Designing a minibinder against a DUF1801 domain-containing protein

The starting design is a 68-residue, three-helix minibinder that lays its first helix across the strands of its target, a DUF1801 domain-containing protein.

Target sequence: MRTSKGVNILNCQQISLDNDRRCITLPNRVELDSFLDKFTPELAKSTRGVLKAMRKLCPGAIELVYDNYNALAIGFATGERVKDVWFSIAVFPKWASLFFFRTVPLADPEKLLKGAGRTTRHIVLKDGAGTLAEPAVRALIDQALEKAGRPFKFGGRGRIVIKSVSARQRPRRPPQKATSRRSRK

Starting binder: QSVSDYIMLQLFLMTVDLADEDATKAEKLEFLAEMKAFFKKYGDDMDDDQRAEFNVLFNALKRKIKAS

The two are predicted to dock like this:
């Protein structure tokens, strides 16, 4: 369910294909790379660095990929259901953010966390993987991992699962010189 | 595949959509209408945790619209 332009269409395509994993195996790393390549080269490169860092922080995580209308979302999960997602990287046309699920509240003395969700918060990854390495951000990630019971184990095998690809997507690259008035169409 | 799993997926996607700070006021109003329609259709199928999360997201969107 979603639309940004008054189109009253729920994004339900491909749901039935996701239910039969033995017959229809969605593409792996190559397809995720193709989704990233829709964004600017700079953001795609930065996001690949973020994903590499997240894979080290969440060893063995299953990456659940939702190439949605507004954003590309990559969930780092202990299983293939949304309820199993502990972190997500969401990629918007101009930036990417790290999401924390089910682990708030966290001690946040520098007030880095944004969002008003009951159990969710996010941080804009201003410097990509460099933001993940900042001590205050690492402290938040470590608290979240501890609160989750450290569900990711070093040496585990991860995999990438393409969960959905929306039939319509907003442009993944910002307008060149047109401003937000183009989004009203 | 269950209705509950579908609701959980939609709440996850709403959370991501709500983080889009580039959305125009018109786009936020369309999102609000979609959230209202979603609640009308699936509200009775939500468990207590799903309903609480929906309400938090709905109120957050209303605040963003008011600030626009």
């Amino acid at each position: 369910m979603r639309t940004s332009k008054g189109v009253n269409i729920l994004n339900c395509q491909q749901i039935s294909l996701d239910n039969d994993r033995r017959c229809i195996t969605l593409p792996n790393r190559v397809e995720l790379d193709s989704f990233l390549d829709k964004f600017t080269p700079e953001l795609a490169k930065s996001t690949r660095g973020v994903l590499k860092a997240m894979r080290k922080l969440c060893p063995g995580a299953i990456e659940l990929v939702y190439d949605n209308y507004n954003a590309l979302a990559i969930g780092f999960a202990t299983g293939e259901r949304v309820k199993d997602v502990w972190f997500s990287i969401a990629v918007f046309p101009k930036w990417a953010s790290l999401f924390f699920f089910r682990t708030v509240p966290l001690a946040d003395p520098e007030k880095l966390l944004k969002g008003a969700g009951r159990t969710t918060r996010h941080i804009v990854l201003k410097d990509g993987a460099g933001t993940l390495a900042e001590p205050a951000v690492r402290a938040l990630i470590d608290q979240a991992l501890e609160k989750a019971g450290r569900p990711f184990k070093f040496g585990g095998r991860g995999r990438i699962v393409i969960k959905s690809v929306s039939a319509r997507q907003r442009p993944r690259r910002p307008p060149q010189k047109a401003t937000s008035r183009r989004s009203r169409k | 595949q269950s209705v509950s799993d579908y609701i959980m997926l939609q709440l996850f996607l709403m959370t991501v959509d709500l983080a889009d700070e580039d959305a125009t006021k018109a786009e936020k109003l369309e999102f609000l209408a979609e959230m209202k329609a979603f609640f009308k259709k699936y509200g009775d199928d939500m468990d207590d945790d799903q309903r609480a999360e929906f309400n938090v997201l709905f109120n957050a969107l209303k605040r963003k619209i008011k600030a626009s």

Binder F12 rests against target Y66, V82, S88 and F101. The binder's following acidic loop pairs with target K94 and R170, while its third helix meets target G117 and R118. All structures and binding outcomes here come from computer prediction, not measurement.

Each design mutates the parent, the best design so far. Mutated residues are the binder's, and the partners they touch are the target's.

1. Q: What does D5→A/D22→F/E34→L do? D5 forms a salt bridge with R81, D22 pairs with K94 and touches W95, and E34 grazes R2, T3 and V7.
A: Predicted affinity decreases sharply, and no reliable binding arrangement emerges. Removing two salt bridges together is a plausible cause.

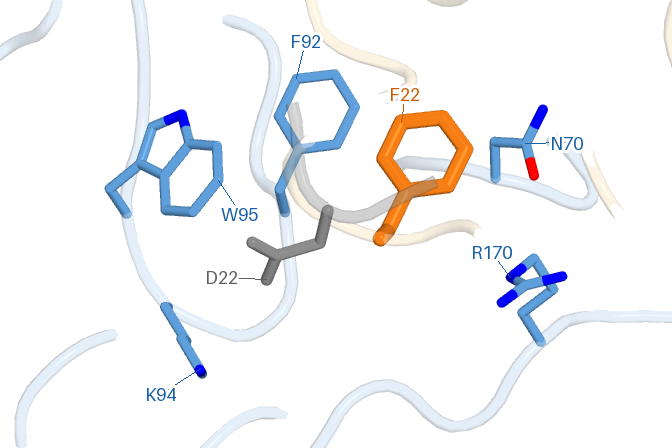
D22→F near target K94 and W95, with the old side chain gray, the new one orange and target residues blue. Each close-up shows one of several predicted models, with close polar atoms joined by dashes; the discussion ignores those that don't recur across predictions.

2. Q: How does Y6→I/F12→E/E21→D fare? F12 sits in a largely hydrophobic patch, Y6 brushes L10 and I15, and E21 brushes W95.
A: It comes out behind in the prediction. The binder docks differently, with I6 against F92, F99 and H122, E12 hydrogen-bonded to the Y69 and N70 backbone, and D21 paired with R81. The patch that held F12 probably disfavors a charge.

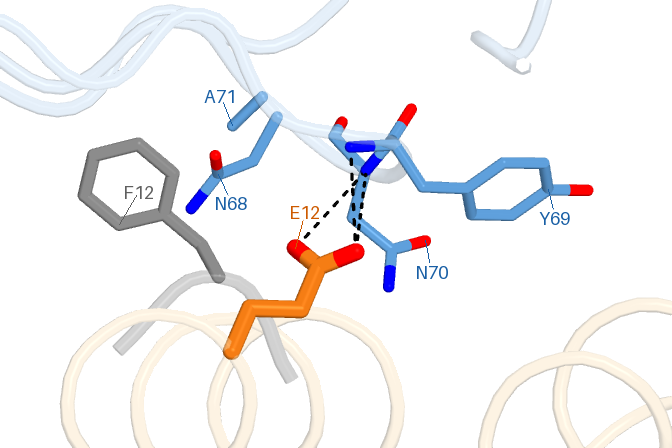
F12→E near target N68, Y69 and N70, with the old binder laid onto the new pose.

3. Q: What about Y6→F/E34→N/K41→R? Y6 and E34 make only glancing contacts, and helix 2's K41 has no lasting partner.
A: Predicted affinity increases greatly, and this becomes the parent. F6 rests on Q13, N34 grazes V7 and I9, and R41 grazes M1. These light contacts do not explain so large a gain.

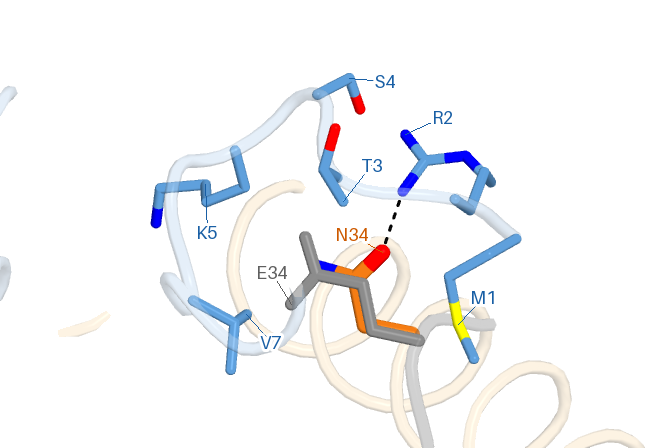
E34→N beside target residues M1 to K5 and V7.

4. Q: What follows from D5→N/F6→H/D17→Q in helix 1? D5 now only brushes R81, F6 touches Q13, and D17 hydrogen-bonds to N70.
A: The design falls behind in the prediction. The binder shifts, N5 skims R81 and K83, H6 has no steady partner, and Q17 touches N70 without the hydrogen bond. Either lost interaction could contribute.

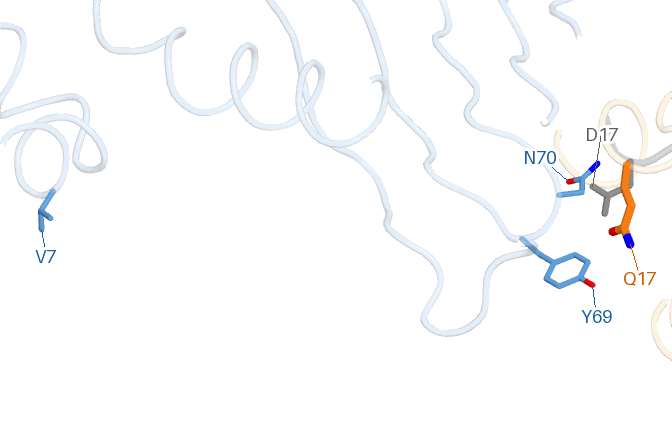
D17→Q with target V7, Y69 and N70.

5. Q: How does helix 3 take E53→Y/V56→L? E53 hydrogen-bonds to the R118 backbone, and V56 lies against G117 and R118.
A: Predicted affinity decreases steeply, leaving the binder's placement uncertain. Bulkier side chains may fit this target loop poorly and sacrifice the hydrogen bond.

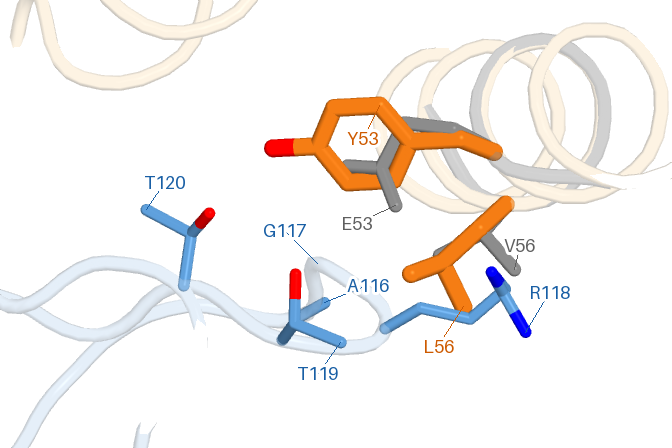
E53→Y/V56→L laid onto the earlier design's pose, near target G117 and R118.

6. Q: And F38→I/E53→L/V56→L? F38 in helix 2 has no regular partner, while E53 and V56 hold the R118 loop.
A: This comes out far behind in the prediction. I38 and L53 make no lasting contact, L56 only skims A116 and G117, and the shifted binder loses helix 1 contacts. Leucine's side chain cannot replace E53's hydrogen bond, though V56→L, shared with design 5, may also be responsible.

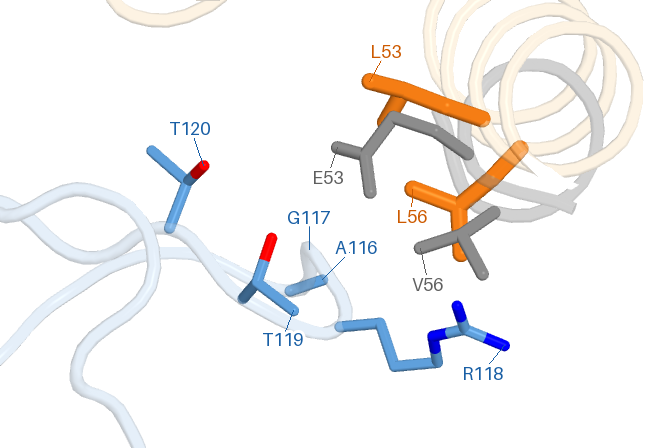
E53→L/V56→L beside target residues A116 to T120.

7. Q: What happens with D5→K/V56→Y? D5 lightly touches R81, and V56 meets G117 and R118.
A: Predicted affinity decreases. K5 puts a positive charge against R81, and Y56 keeps valine's partners, but the binder shifts and its D49 loses a salt bridge to target R118. Repulsion and added bulk are both plausible causes.

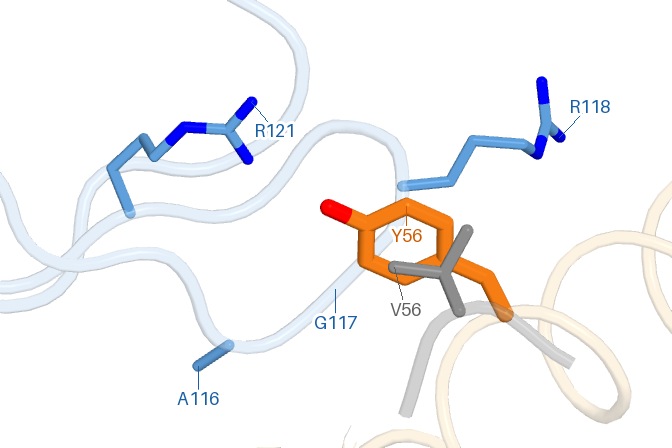
V56→Y with target A116, G117, R118 and R121.

8. Q: Where does F31→W/A52→S/E53→R lead? Helix 2's F31 has no steady contact, while A52 and E53 lie against R118.
A: It lands far behind in the prediction, without a dependable pose. An arginine beside target R118 may be repelled, though its effect is not isolated.

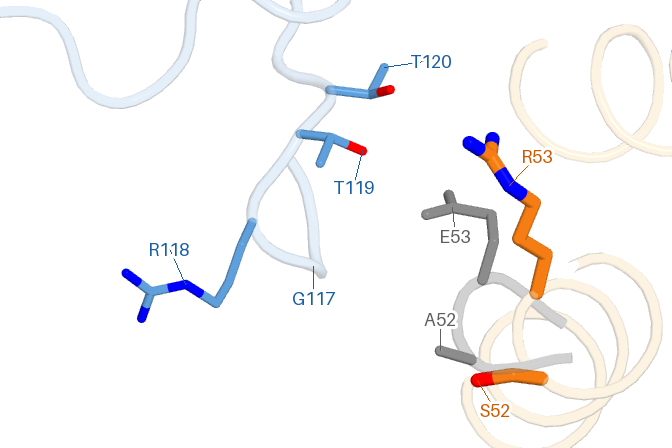
A52→S/E53→R beside target residues G117 to T120.

9. Q: What comes of L9→D/E21→D/D22→E/F38→L? L9 touches Y66 and V82, E21 grazes W95, D22 pairs with K94, and F38 lacks a partner.
A: Predicted affinity decreases greatly. No trustworthy arrangement is found, so contacts cannot show which mutation is responsible.

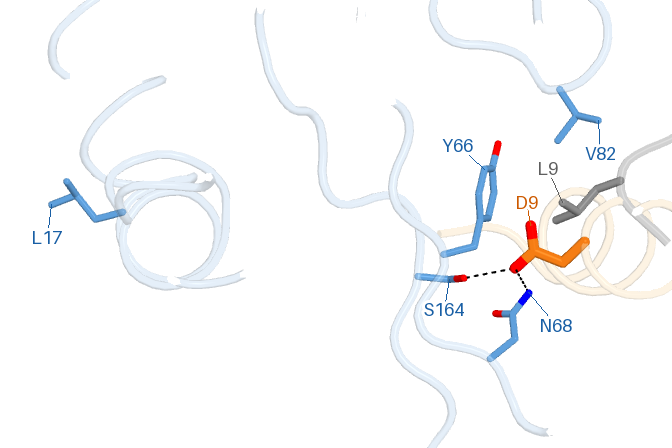
L9→D near target Y66, N68 and V82.

10. Q: How does D20→K/E21→F/F31→L/A37→V compare? In the loop, D20 touches F92 and pairs with R170, and E21 grazes W95. Neither helix 2 residue has a steady partner.
A: It comes out behind in the prediction. F21 reaches W95 and V124, but K20 faces the like charge of R170, and binder D22 loses its bridge to K94. Disrupted charge pairing probably outweighs the added packing.

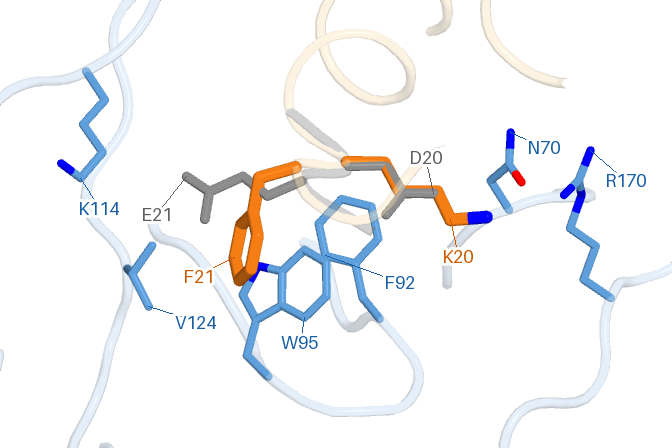
D20→K/E21→F near target F92, W95, V124 and R170.

11. Q: What is the effect of D22→P/L57→F? D22 engages K94 and W95, and helix 3's L57 brushes G117.
A: A large decrease in predicted affinity follows. F57 settles against G117, and P22 keeps W95 but loses the salt bridge. The missing charge or a stiffer loop may be to blame.

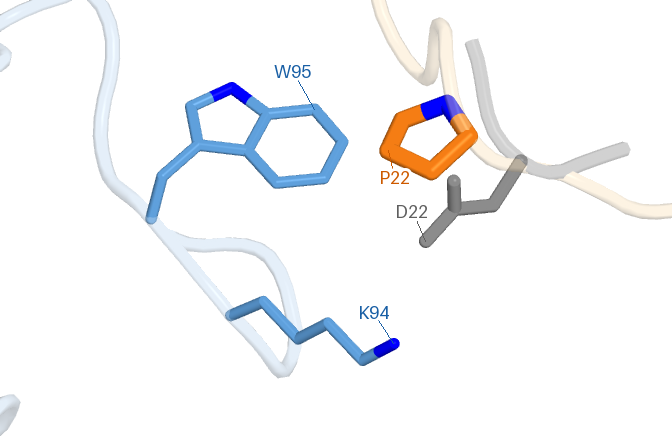
D22→P with target K94 and W95.

12. Q: What does D17→F/D22→E bring? D17 hydrogen-bonds to N70, and D22 pairs with K94.
A: It comes out ahead in the prediction and becomes the parent. F17 only grazes N70, while E22 keeps the salt bridge and lies against both K94 and W95. The binder shifts, and its E27 gains a hydrogen bond to target Y69. Glutamate's longer reach may help, but the mutations are not tested separately.

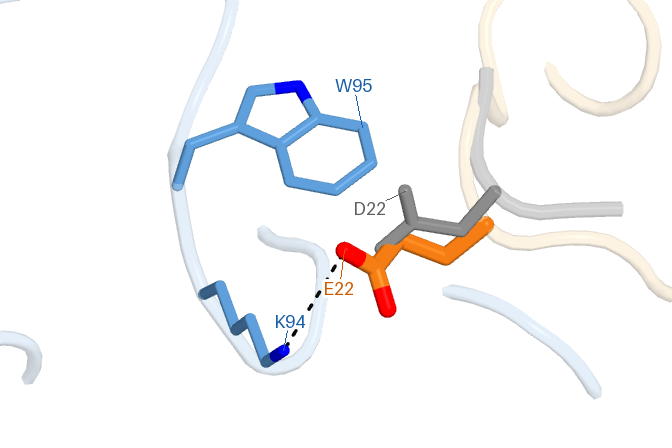
D22→E with target K94 and W95.

13. Q: How about M8→Q/D20→F/F31→L/E53→Y? M8 touches K83, D20 meets F92 and R170, F31 lacks a partner, and E53 hydrogen-bonds to R118 and T119.
A: Predicted affinity decreases sharply, and the placement becomes unreliable. Losing two acidic anchors is a likely reason.

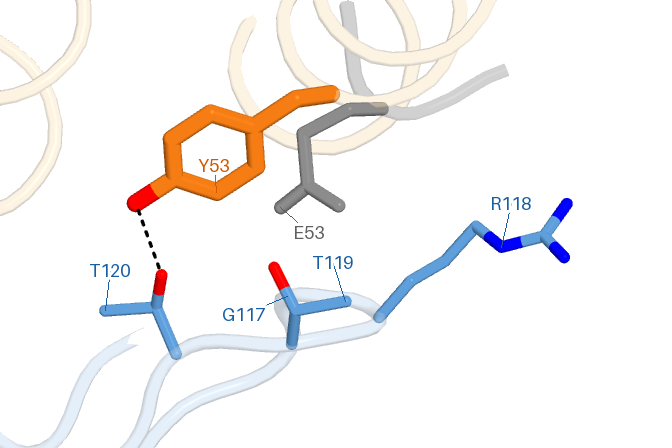
E53→Y beside target residues G117 to T120.

14. Q: What results from M8→D/L9→D/L13→T/F38→L? In helix 1, M8 touches K83, L9 meets Y66 and V82, and L13 meets N68. F38 grazes I9.
A: Predicted affinity increases, making this the parent. D8 rests on V82, D9 hydrogen-bonds to Y66, T13 skims L10 and N68, and L38 fits against I9. Binder F12 and T15 regain target Y66 and F99, which may help alongside the new hydrogen bond. L9→D and F38→L also appear in design 9, so their value seems to depend on the surrounding sequence.

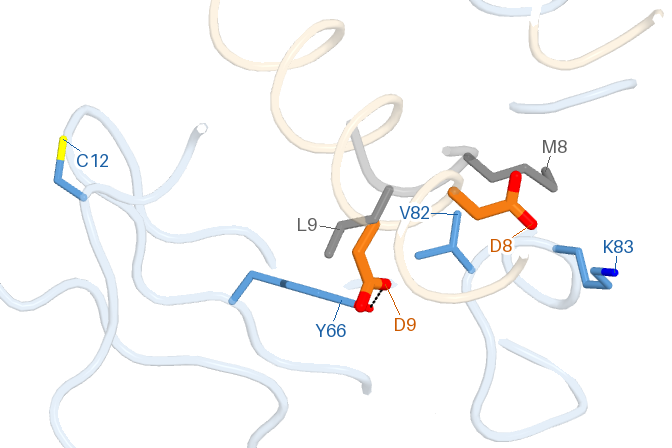
M8→D/L9→D near target Y66, V82 and K83.

15. Q: How does D5→E/F31→M/D49→W do? D5 touches R81, F31 now meets L10, and D49 forms a salt bridge and a backbone hydrogen bond with R118.
A: Predicted affinity is about unchanged, so the parent stays. E5 keeps R81, M31 loses L10, and W49 only brushes R118 and T119. The lost contacts may be dispensable, or offset as binder V16 gains target F99.

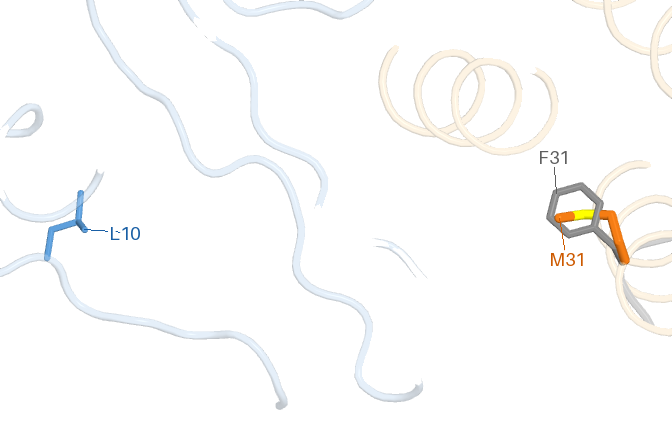
F31→M with target L10.

The best overall is design 14, which combines the mutations of designs 3, 12 and 14 and comes out far ahead of the start in the prediction, with a confidently modelled interface.

Final binder: QSVSDFIDDQLFTMTVFLADEEATKAEKLEFLANMKALFKRYGDDMDDDQRAEFNVLFNALKRKIKAS

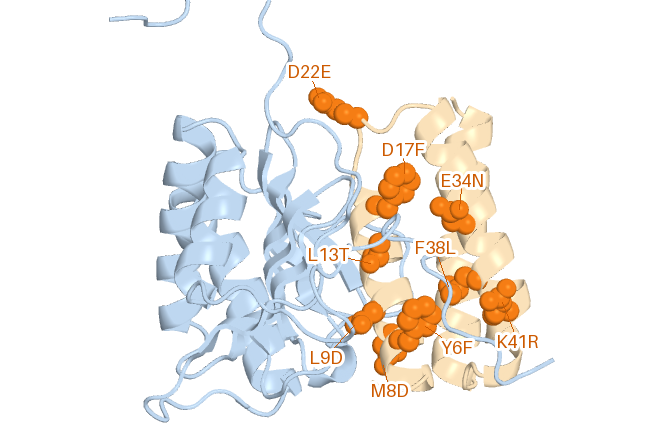
The final complex, with the target pale blue, the binder pale orange and side chains that differ from the start as orange spheres.

The predictions favor a hydrophobic center on binder helix 1: aromatic F12 against target Y66, V82 and F101, with the smaller T15, V16 and A19 over target F92 and F99. Nearby positions can be polar, as binder D9 is against target Y66. In the binder's loop, they favor acids at 20 and 22, facing target R170 and K94. On helix 3, they favor glutamate at 53 and compact valine at 56 against target R118 and its neighbors. Helix 2 adds contacts such as binder N34 and L38 with target I9.

Although every design changes several residues together, the predictions argue against charging binder position 12, removing the acids at 20, 22 or 53, enlarging 56, or placing positive side chains beside target R81, R118 or R170.